Q: How does an antibody grip a small helical surface where greasy side chains lie among charged ones? It has to cover the former without leaving the latter buried and unpaired. The target here is a helix-turn-helix protein from Anaerotignum lactatifermentans, and the binder is an antibody Fv.

Target: MSEKRGRKPMEIIFDRMKMYELLAKNGLNGRGLAKELNISVPTIAKALGEKKIGIETAAKIAVFFGCSIRELLLED

Starting Fv: VH: EVQLQQSGAELVRPGASVKLSCTASGFTSIIYFEHWVKQRPEQGLEWIGRILPELGLSEYDPSFQGKATITADTSSNTAYLELSSLTSEDTAVYYCTRSDADNLFALAYWGQGTSVTVSS VL: DIQMTQSPASLSASVGETVTITCRASGNIDNKLAWYQQKQGKSPQLLVYNANNLADGVPSRFSGSGSGTQYSLKINSLQPEDFGSYYCQHYTSGAGWTFGGGTKLEVK

Computed backbone of the complex, before any changes:
Amino acid sequence: MSEKRGRKPMEIIFDRMKMYELLAKNGLNGRGLAKELNISVPTIAKALGEKKIGIETAAKIAVFFGCSIRELLLED
Amino acid sequence: EVQLQQSGAELVRPGASVKLSCTASGFTSIIYFEHWVKQRPEQGLEWIGRILPELGLSEYDPSFQGKATITADTSSNTAYLELSSLTSEDTAVYYCTRSDADNLFALAYWGQGTSVTVSS
Amino acid sequence: DIQMTQSPASLSASVGETVTITCRASGNIDNKLAWYQQKQGKSPQLLVYNANNLADGVPSRFSGSGSGTQYSLKINSLQPEDFGSYYCQHYTSGAGWTFGGGTKLEVK
């Protein structure tokens, strides 16, 4: 029986500089963004700290700033 | 105005593969997910998986891993569901459905469904 | 992943009655729950999202409620067009996109 072998969560990493630029343009800090999106502060801290975040969190952030997820991705 | 149009009914033999399509029109959302849902005759709804077409990232229910492959072509606004190694258990109606920016997770838009019949 | 237990599996009711369908999640889904209606031979349609928000065009006789792991769909003053199947679904991040088993609402 094939259990768990296929579930890999959709996760991405945002670019820290792009995120802080957007926060500044909108007059927000990480705690403010967490409040606006009703997302936990630790989860937003991951987004700002170039840690993996779930795709739902990524989508909510990108929608809030009016951009695509691709625009915010950490690139090598 | 907004529409998900699915490909036509399929009659296929056991062991074969089939690729279903779902073309979106009238949508303006930047960020969206395309989902696929299975419904066997007289049965409930089963979530198969979804794709984020922007990044080509797919996620599946464990029971469909290895059975289903979801892809997308953003230039044509089309998502695809491929089912492999077909058996009678794959006989079902397959729906494509979309969540958009306002309700990123609720399945607000549904295609008309595609009937797949697997017969010997 | 989070499992959804929907009850009852079937329900007989008369026009004008008020009915309630319930879903219990195996873990906290924080109101990330939708309700769908499927009439015989048709595609499902979204009724309620985020536990208690009516989708556009849905009559006000439908309402969703609940929190944590317990959720309900209520249909006040049942109309002939309300008979069919109803499904809940959670969409909690990283926990799957599991539907409840469904409730078939039949005319008595």

A: The site combines helical residues, including Ile55, Glu56, Ala59, Lys60 and Val63, with loop residues such as Arg7, Met10 and Ser68. Antibody residues are marked HC (heavy chain) or LC (light chain) and numbered sequentially along each chain; unmarked residues are the target's. All structures and outcomes here are computed predictions, untested by experiment. Each design is compared with the parent sequence, the best so far.

Q: What does HC Leu104Ser, in CDR-H3, do?

A: It ranks higher and becomes the parent sequence. The leucine lies against Ala59 and Lys60, whereas serine makes no lasting contact. Neighboring HC Phe105 now reaches Ala59, so the smaller residue may let the loop settle better, although HC Glu54 stops packing against Arg70.

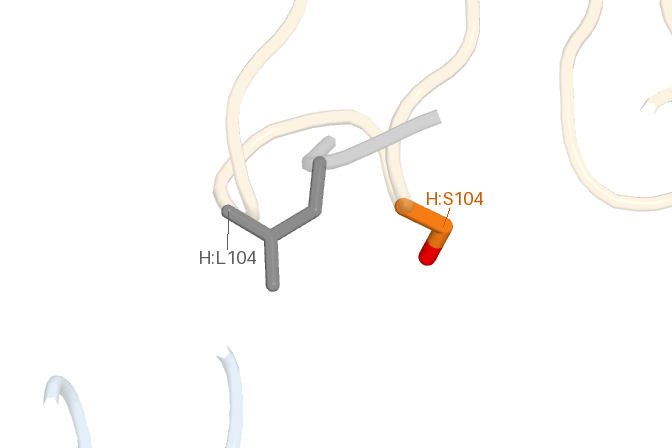
HC Leu104Ser, with no target residue near enough to draw; close-ups show old side chains in gray, new ones in orange and target residues in blue. Each close-up shows one of several predicted models, with close polar atoms joined by dashes; the text counts only contacts that most of the models share.

Q: And LC Gly96Lys, in CDR-L3?

A: Predicted affinity is lower. Both residues only graze Arg7, and LC Ser93 gains packing against Glu56. The contacts do not explain the drop, though a positive charge near Arg7 may be unwelcome.

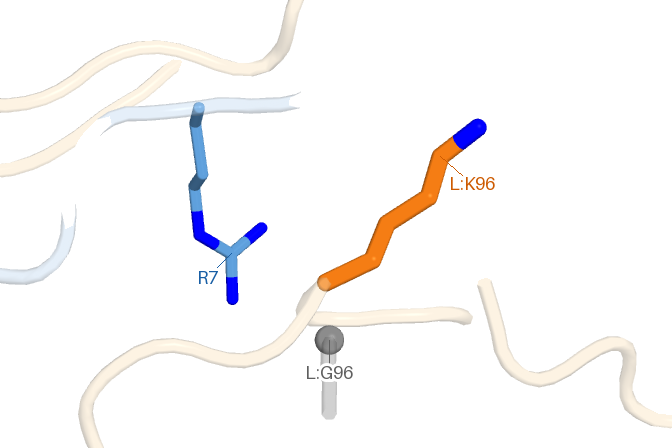
LC Gly96Lys beside Arg7.

Q: What about HC Glu59Ser, in CDR-H2?

A: This is predicted to diminish binding sharply. The glutamate forms a salt bridge with Arg7, which a short, neutral serine cannot replace, and the variant has no reliable docking position.

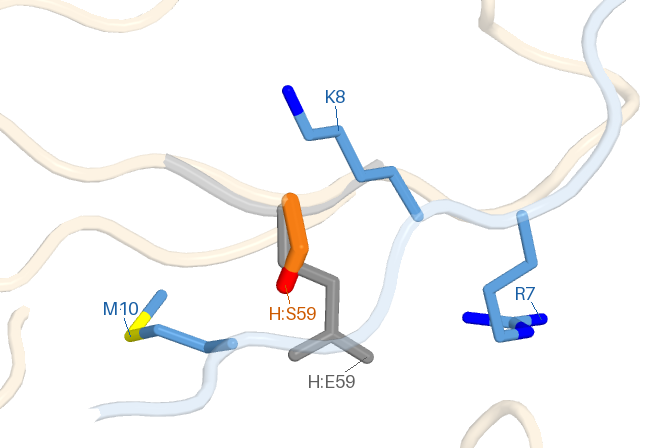
HC Glu59Ser with Arg7, Lys8 and Met10.

Q: Suppose HC Phe33Tyr, Ser58Pro and Ala101Gly come together, one in each heavy-chain CDR?

A: The design ranks far lower. In the parent sequence, HC Phe33 rests on Ile55, while HC Ser58 and HC Ala101 just brush Met10 and Val63, respectively. The variant's placement is uncertain. An added hydroxyl or altered backbone flexibility could be responsible.

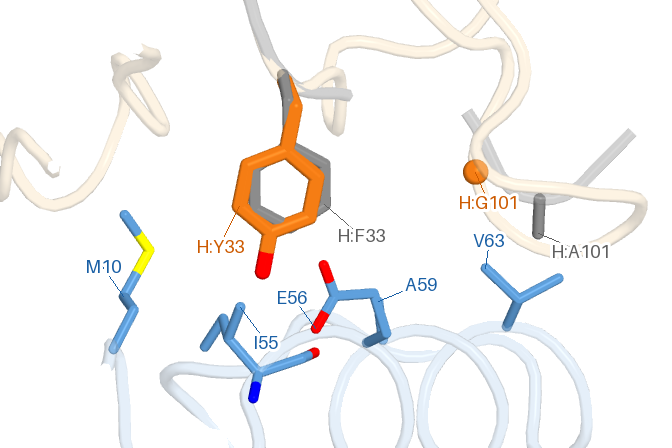
HC Phe33Tyr and Ala101Gly with Ile55, Glu56, Ala59 and Val63.

Q: How do HC Arg50Gln and Leu57Ile, in CDR-H2, fare with LC Gly96Leu?

A: They are expected to hurt considerably. Glutamine trades the arginine's salt bridge to Glu56 for a hydrogen bond, and touches Ile55 instead of Met10. Isoleucine keeps Met10 and adds Ile12 and Ile55, while LC Leu96 finds no steady partner. The antibody shifts, and HC Phe105 loses Glu56 and Ala59. The extra hydrophobic contact may not repay the lost charge pair.

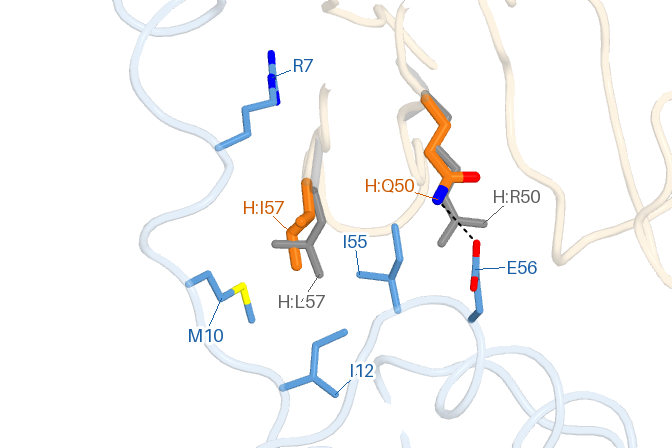
HC Leu57Ile and Arg50Gln with Met10, Ile12, Ile55 and Glu56.

Q: What of HC Ile31Leu, in CDR-H1, with HC Arg50Lys and LC Gly96Asp?

A: Predicted affinity is much lower, and no dependable complex emerges. HC Ile31 normally nestles among Ala59, Ala62, Val63, Ser68 and Ile69, while HC Arg50 pairs with Glu56. Leucine preserves hydrophobicity and lysine preserves charge, so shape may matter, but no single mutation can be blamed.

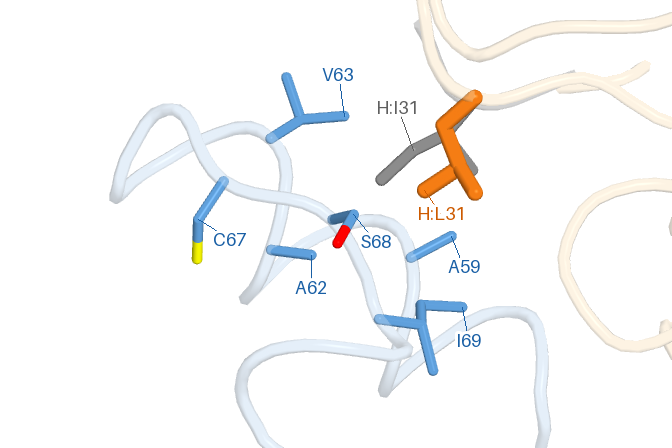
HC Ile31Leu with Ala59, Ala62, Val63, Ser68 and Ile69.

Q: And HC Ala101Val with LC Ser93Asn and Trp97Lys, both in CDR-L3?

A: This combination is predicted to boost binding and becomes the parent sequence. Valine packs against Ala59, Lys60 and Val63, where alanine only skims Val63. Lysine forms a salt bridge with Glu56, which tryptophan hardly touches, while asparagine gives up the serine's hydrogen bond to it. HC Glu54 also regains its packing on Arg70. Better filling and charge pairing are both plausible reasons.

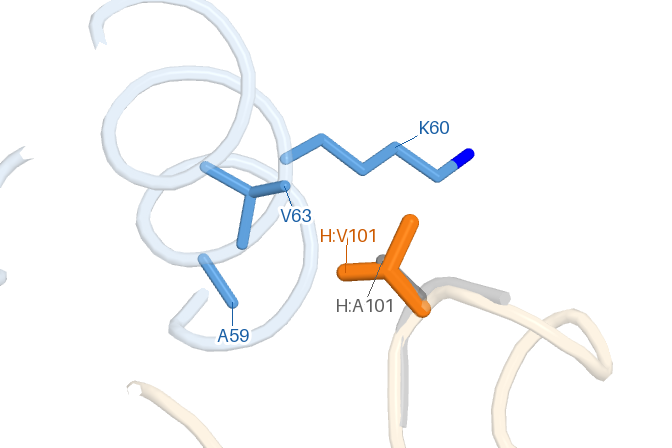
HC Ala101Val with Ala59, Lys60 and Val63.

Q: What happens with HC Ile30Thr, in CDR-H1, plus LC Asn93Ala and Gly96Ala?

A: The design ranks about level, so the parent sequence stays. The original residues have only glancing contacts: HC Ile30 with Cys67 and Ser68, LC Asn93 with Glu56, and LC Gly96 with Arg7. Their replacements add none. The salt bridge from framework residue LC Asp1 to Arg7 disappears at little apparent cost.

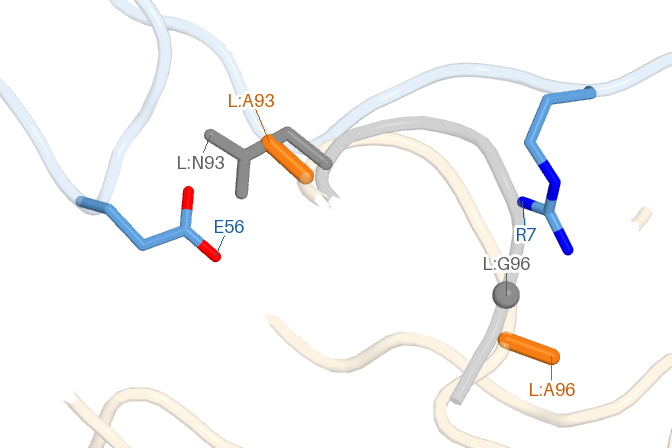
LC Asn93Ala and Gly96Ala with Arg7 and Glu56.

Q: And LC Gly96Asp alone?

A: Predicted affinity is essentially unchanged, and the mutation is not kept. Aspartate does not pair with Arg7, and the LC Asp1 bridge again goes. This hints that the heavy-chain mutations caused the earlier drop involving LC Gly96Asp, although the parent sequence differs.

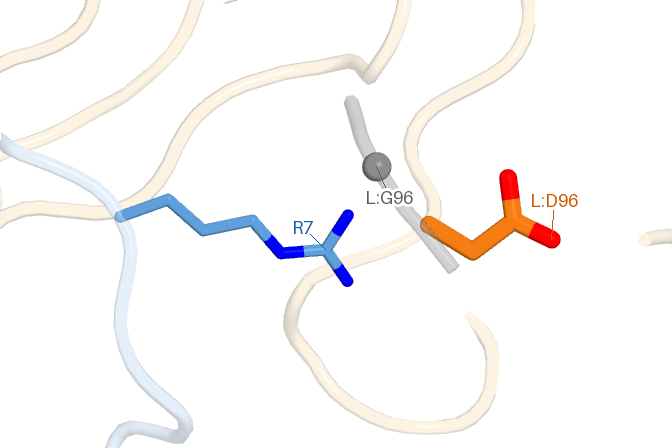
LC Gly96Asp beside Arg7.

Q: What does LC Asn93Arg do?

A: It is expected to hurt. Asparagine lies at the edge of Glu56, but arginine makes no steady contact despite its complementary charge. The antibody moves, with HC Leu55 swapping Leu73 for Met10 and Ile12, and HC Ile31 losing Ser68. With HC Arg50 and LC Lys97 already serving Glu56, another cation may be surplus.

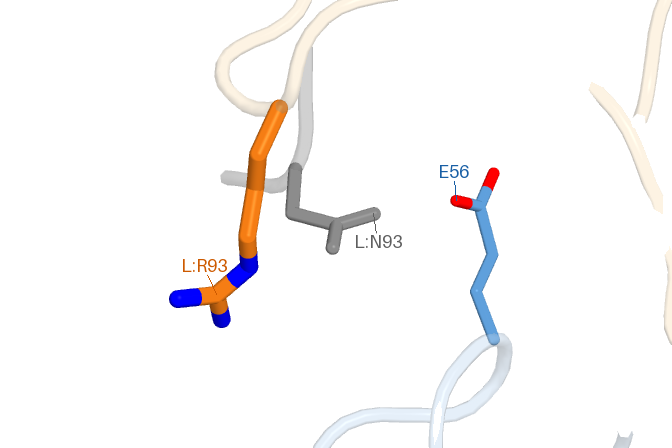
LC Asn93Arg beside Glu56.

Q: What if LC Asn93Arg comes with HC Ile31Val and LC Gly94Arg, also in CDR-L3?

A: That ranks far lower. The shorter valine retains Ala59, Val63 and Ile69 but loses Ala62 and Ser68. Neither arginine finds a partner, and the binding position shifts. The drop exceeds that for LC Asn93Arg alone, perhaps through poorer filling or extra positive charge near Arg7.

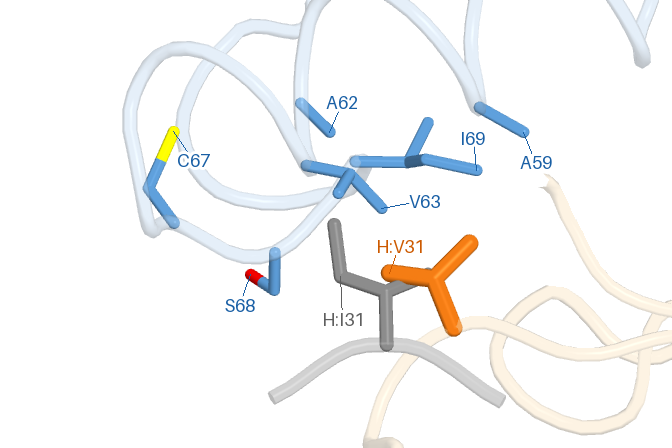
HC Ile31Val with Ala59, Ala62, Val63, Ser68 and Ile69.

Q: How about HC Phe33Tyr and Leu57Pro with LC Gly96Pro?

A: Together they are predicted to diminish binding greatly, leaving no trustworthy arrangement. The heavy-chain mutations alter the residues covering Ile55 and Met10, and either proline could distort its loop. HC Phe33Tyr is again a suspect, but is not isolated.

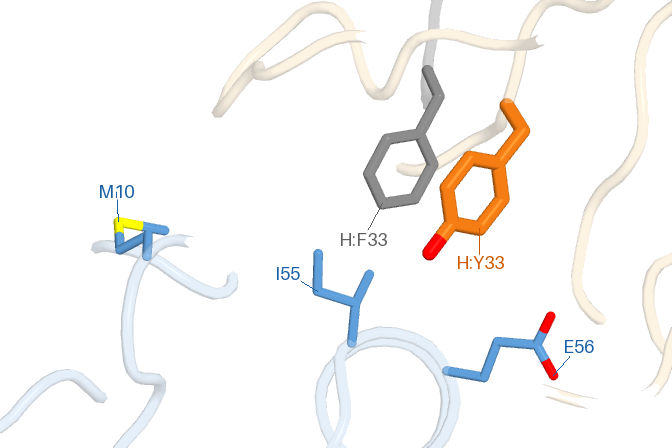
HC Phe33Tyr with Met10, Ile55 and Glu56.

Q: And HC Ile30Leu, Phe33Leu and Leu57Thr?

A: Predicted affinity falls steeply, and the docking is uncertain. HC Ile30 is peripheral, so the likelier causes are losing the aromatic ring on Ile55 or placing a smaller, polar residue by Met10.

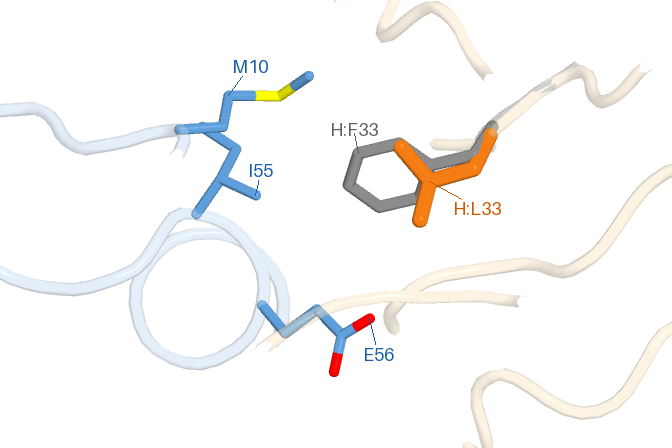
HC Phe33Leu with Met10, Ile55 and Glu56.

Q: What does HC Val101Trp do?

A: It ranks much lower. Valine touches Ala59, Lys60 and Val63, but tryptophan retains only Val63, and HC Glu54 loses packing against Ser68. The indole is probably too large to sit snugly against this helix.

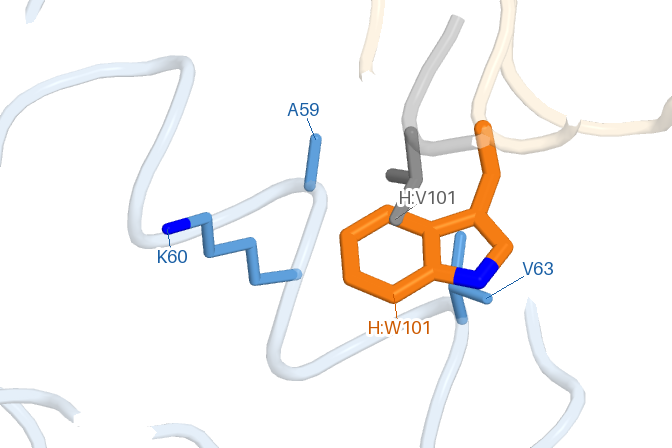
HC Val101Trp with Ala59, Lys60 and Val63.

Q: What about HC Arg50Tyr, Glu54Thr and Leu57Tyr, all in CDR-H2?

A: These are expected to hurt badly, and the antibody has no convincing placement. They remove a salt bridge to Glu56, the leucine on Met10, and a glutamate that hydrogen-bonds to Ser68 and the backbone of Ile69 and Arg70. Threonine is probably too short for that network, though the effects cannot be separated.

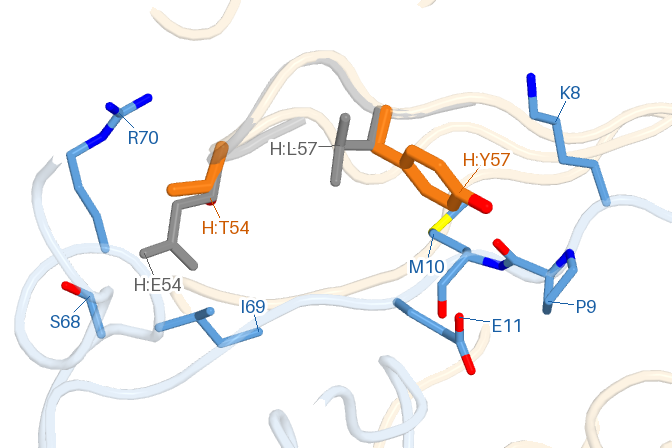
HC Glu54Thr and Leu57Tyr with Met10, Ser68, Ile69 and Arg70.

Q: And LC Ala95Tyr, in CDR-L3?

A: It ranks about the same and is not carried forward. Tyrosine, like alanine, only brushes Arg7, suggesting that the ring lies mostly outside the interface. LC Asn93 gains packing on Glu56 without evident benefit.

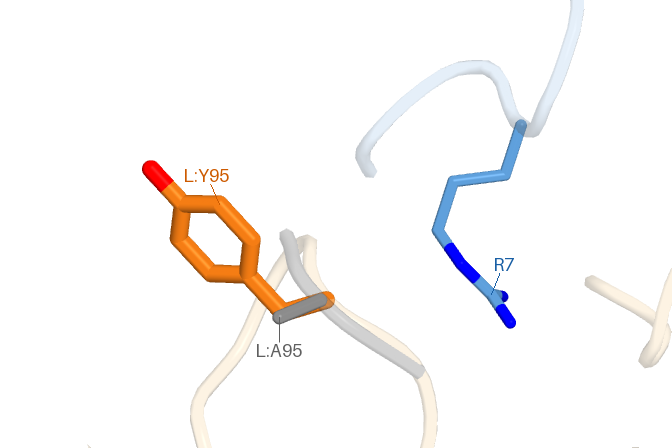
LC Ala95Tyr beside Arg7.

Q: How does HC Val101Tyr fare?

A: Predicted affinity is far lower. Tyrosine keeps Lys60 and Val63 but loses Ala59, while HC Phe105 loses Lys60 and HC Glu54 no longer packs against Ser68. As with tryptophan, bulk seems to disturb the surrounding fit.

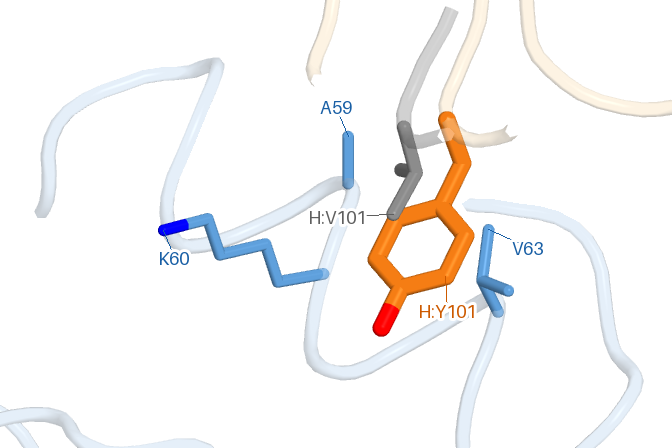
HC Val101Tyr with Ala59, Lys60 and Val63.

Q: What about HC Glu59Ala?

A: It is predicted to diminish binding severely. In this parent sequence the glutamate lies against Met10, whereas alanine holds no contact. The antibody shifts, breaking the LC Asp1 bridge to Arg7. Since serine also fares poorly, glutamate's length, charge or both probably help position the antibody along this target loop.

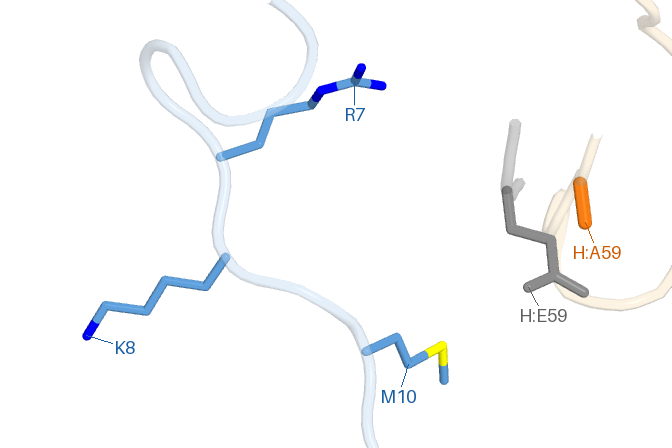
HC Glu59Ala with Arg7, Lys8 and Met10.

Q: Which design is best overall?

A: The one carrying HC Leu104Ser, HC Ala101Val, LC Ser93Asn and LC Trp97Lys. It ranks far higher than the starting antibody, and its interface is predicted with confidence.

Final Fv: VH: EVQLQQSGAELVRPGASVKLSCTASGFTSIIYFEHWVKQRPEQGLEWIGRILPELGLSEYDPSFQGKATITADTSSNTAYLELSSLTSEDTAVYYCTRSDVDNSFALAYWGQGTSVTVSS VL: DIQMTQSPASLSASVGETVTITCRASGNIDNKLAWYQQKQGKSPQLLVYNANNLADGVPSRFSGSGSGTQYSLKINSLQPEDFGSYYCQHYTNGAGKTFGGGTKLEVK

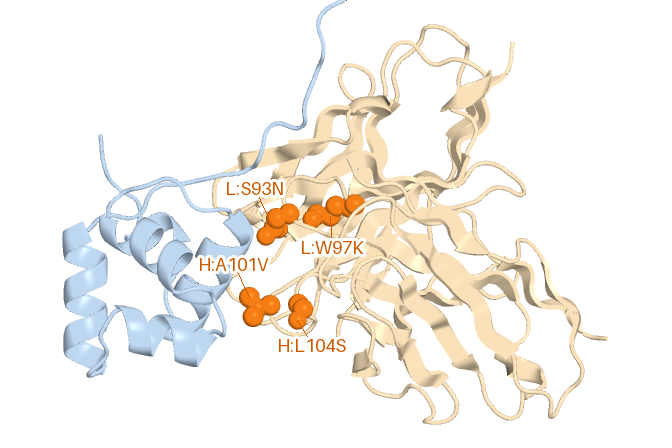
The final complex, with the target in pale blue, the antibody in pale orange and side chains that differ from the start as orange spheres.

Q: What does this target want from a binder?

A: The predictions favor closely fitted hydrophobic side chains on the helical face: isoleucine at HC 31, valine at HC 101, and phenylalanines at HC 33 and HC 105, with leucines at HC 52, 55 and 57 covering Ile55, Leu73 and Met10. Around these, they favor HC Arg50 and LC Lys97 pairing with Glu56, and HC Glu54 hydrogen-bonding from Ser68 to Arg70. Many of these preferences rest on modelled contacts or combined mutations.

Single mutations give firmer support for keeping glutamate at HC 59, choosing serine over leucine at HC 104, and avoiding large aromatics at HC 101. LC 93, 95 and 96 tolerate some variation, but the predictions disfavor unpaired positive charges at LC 93 and 96.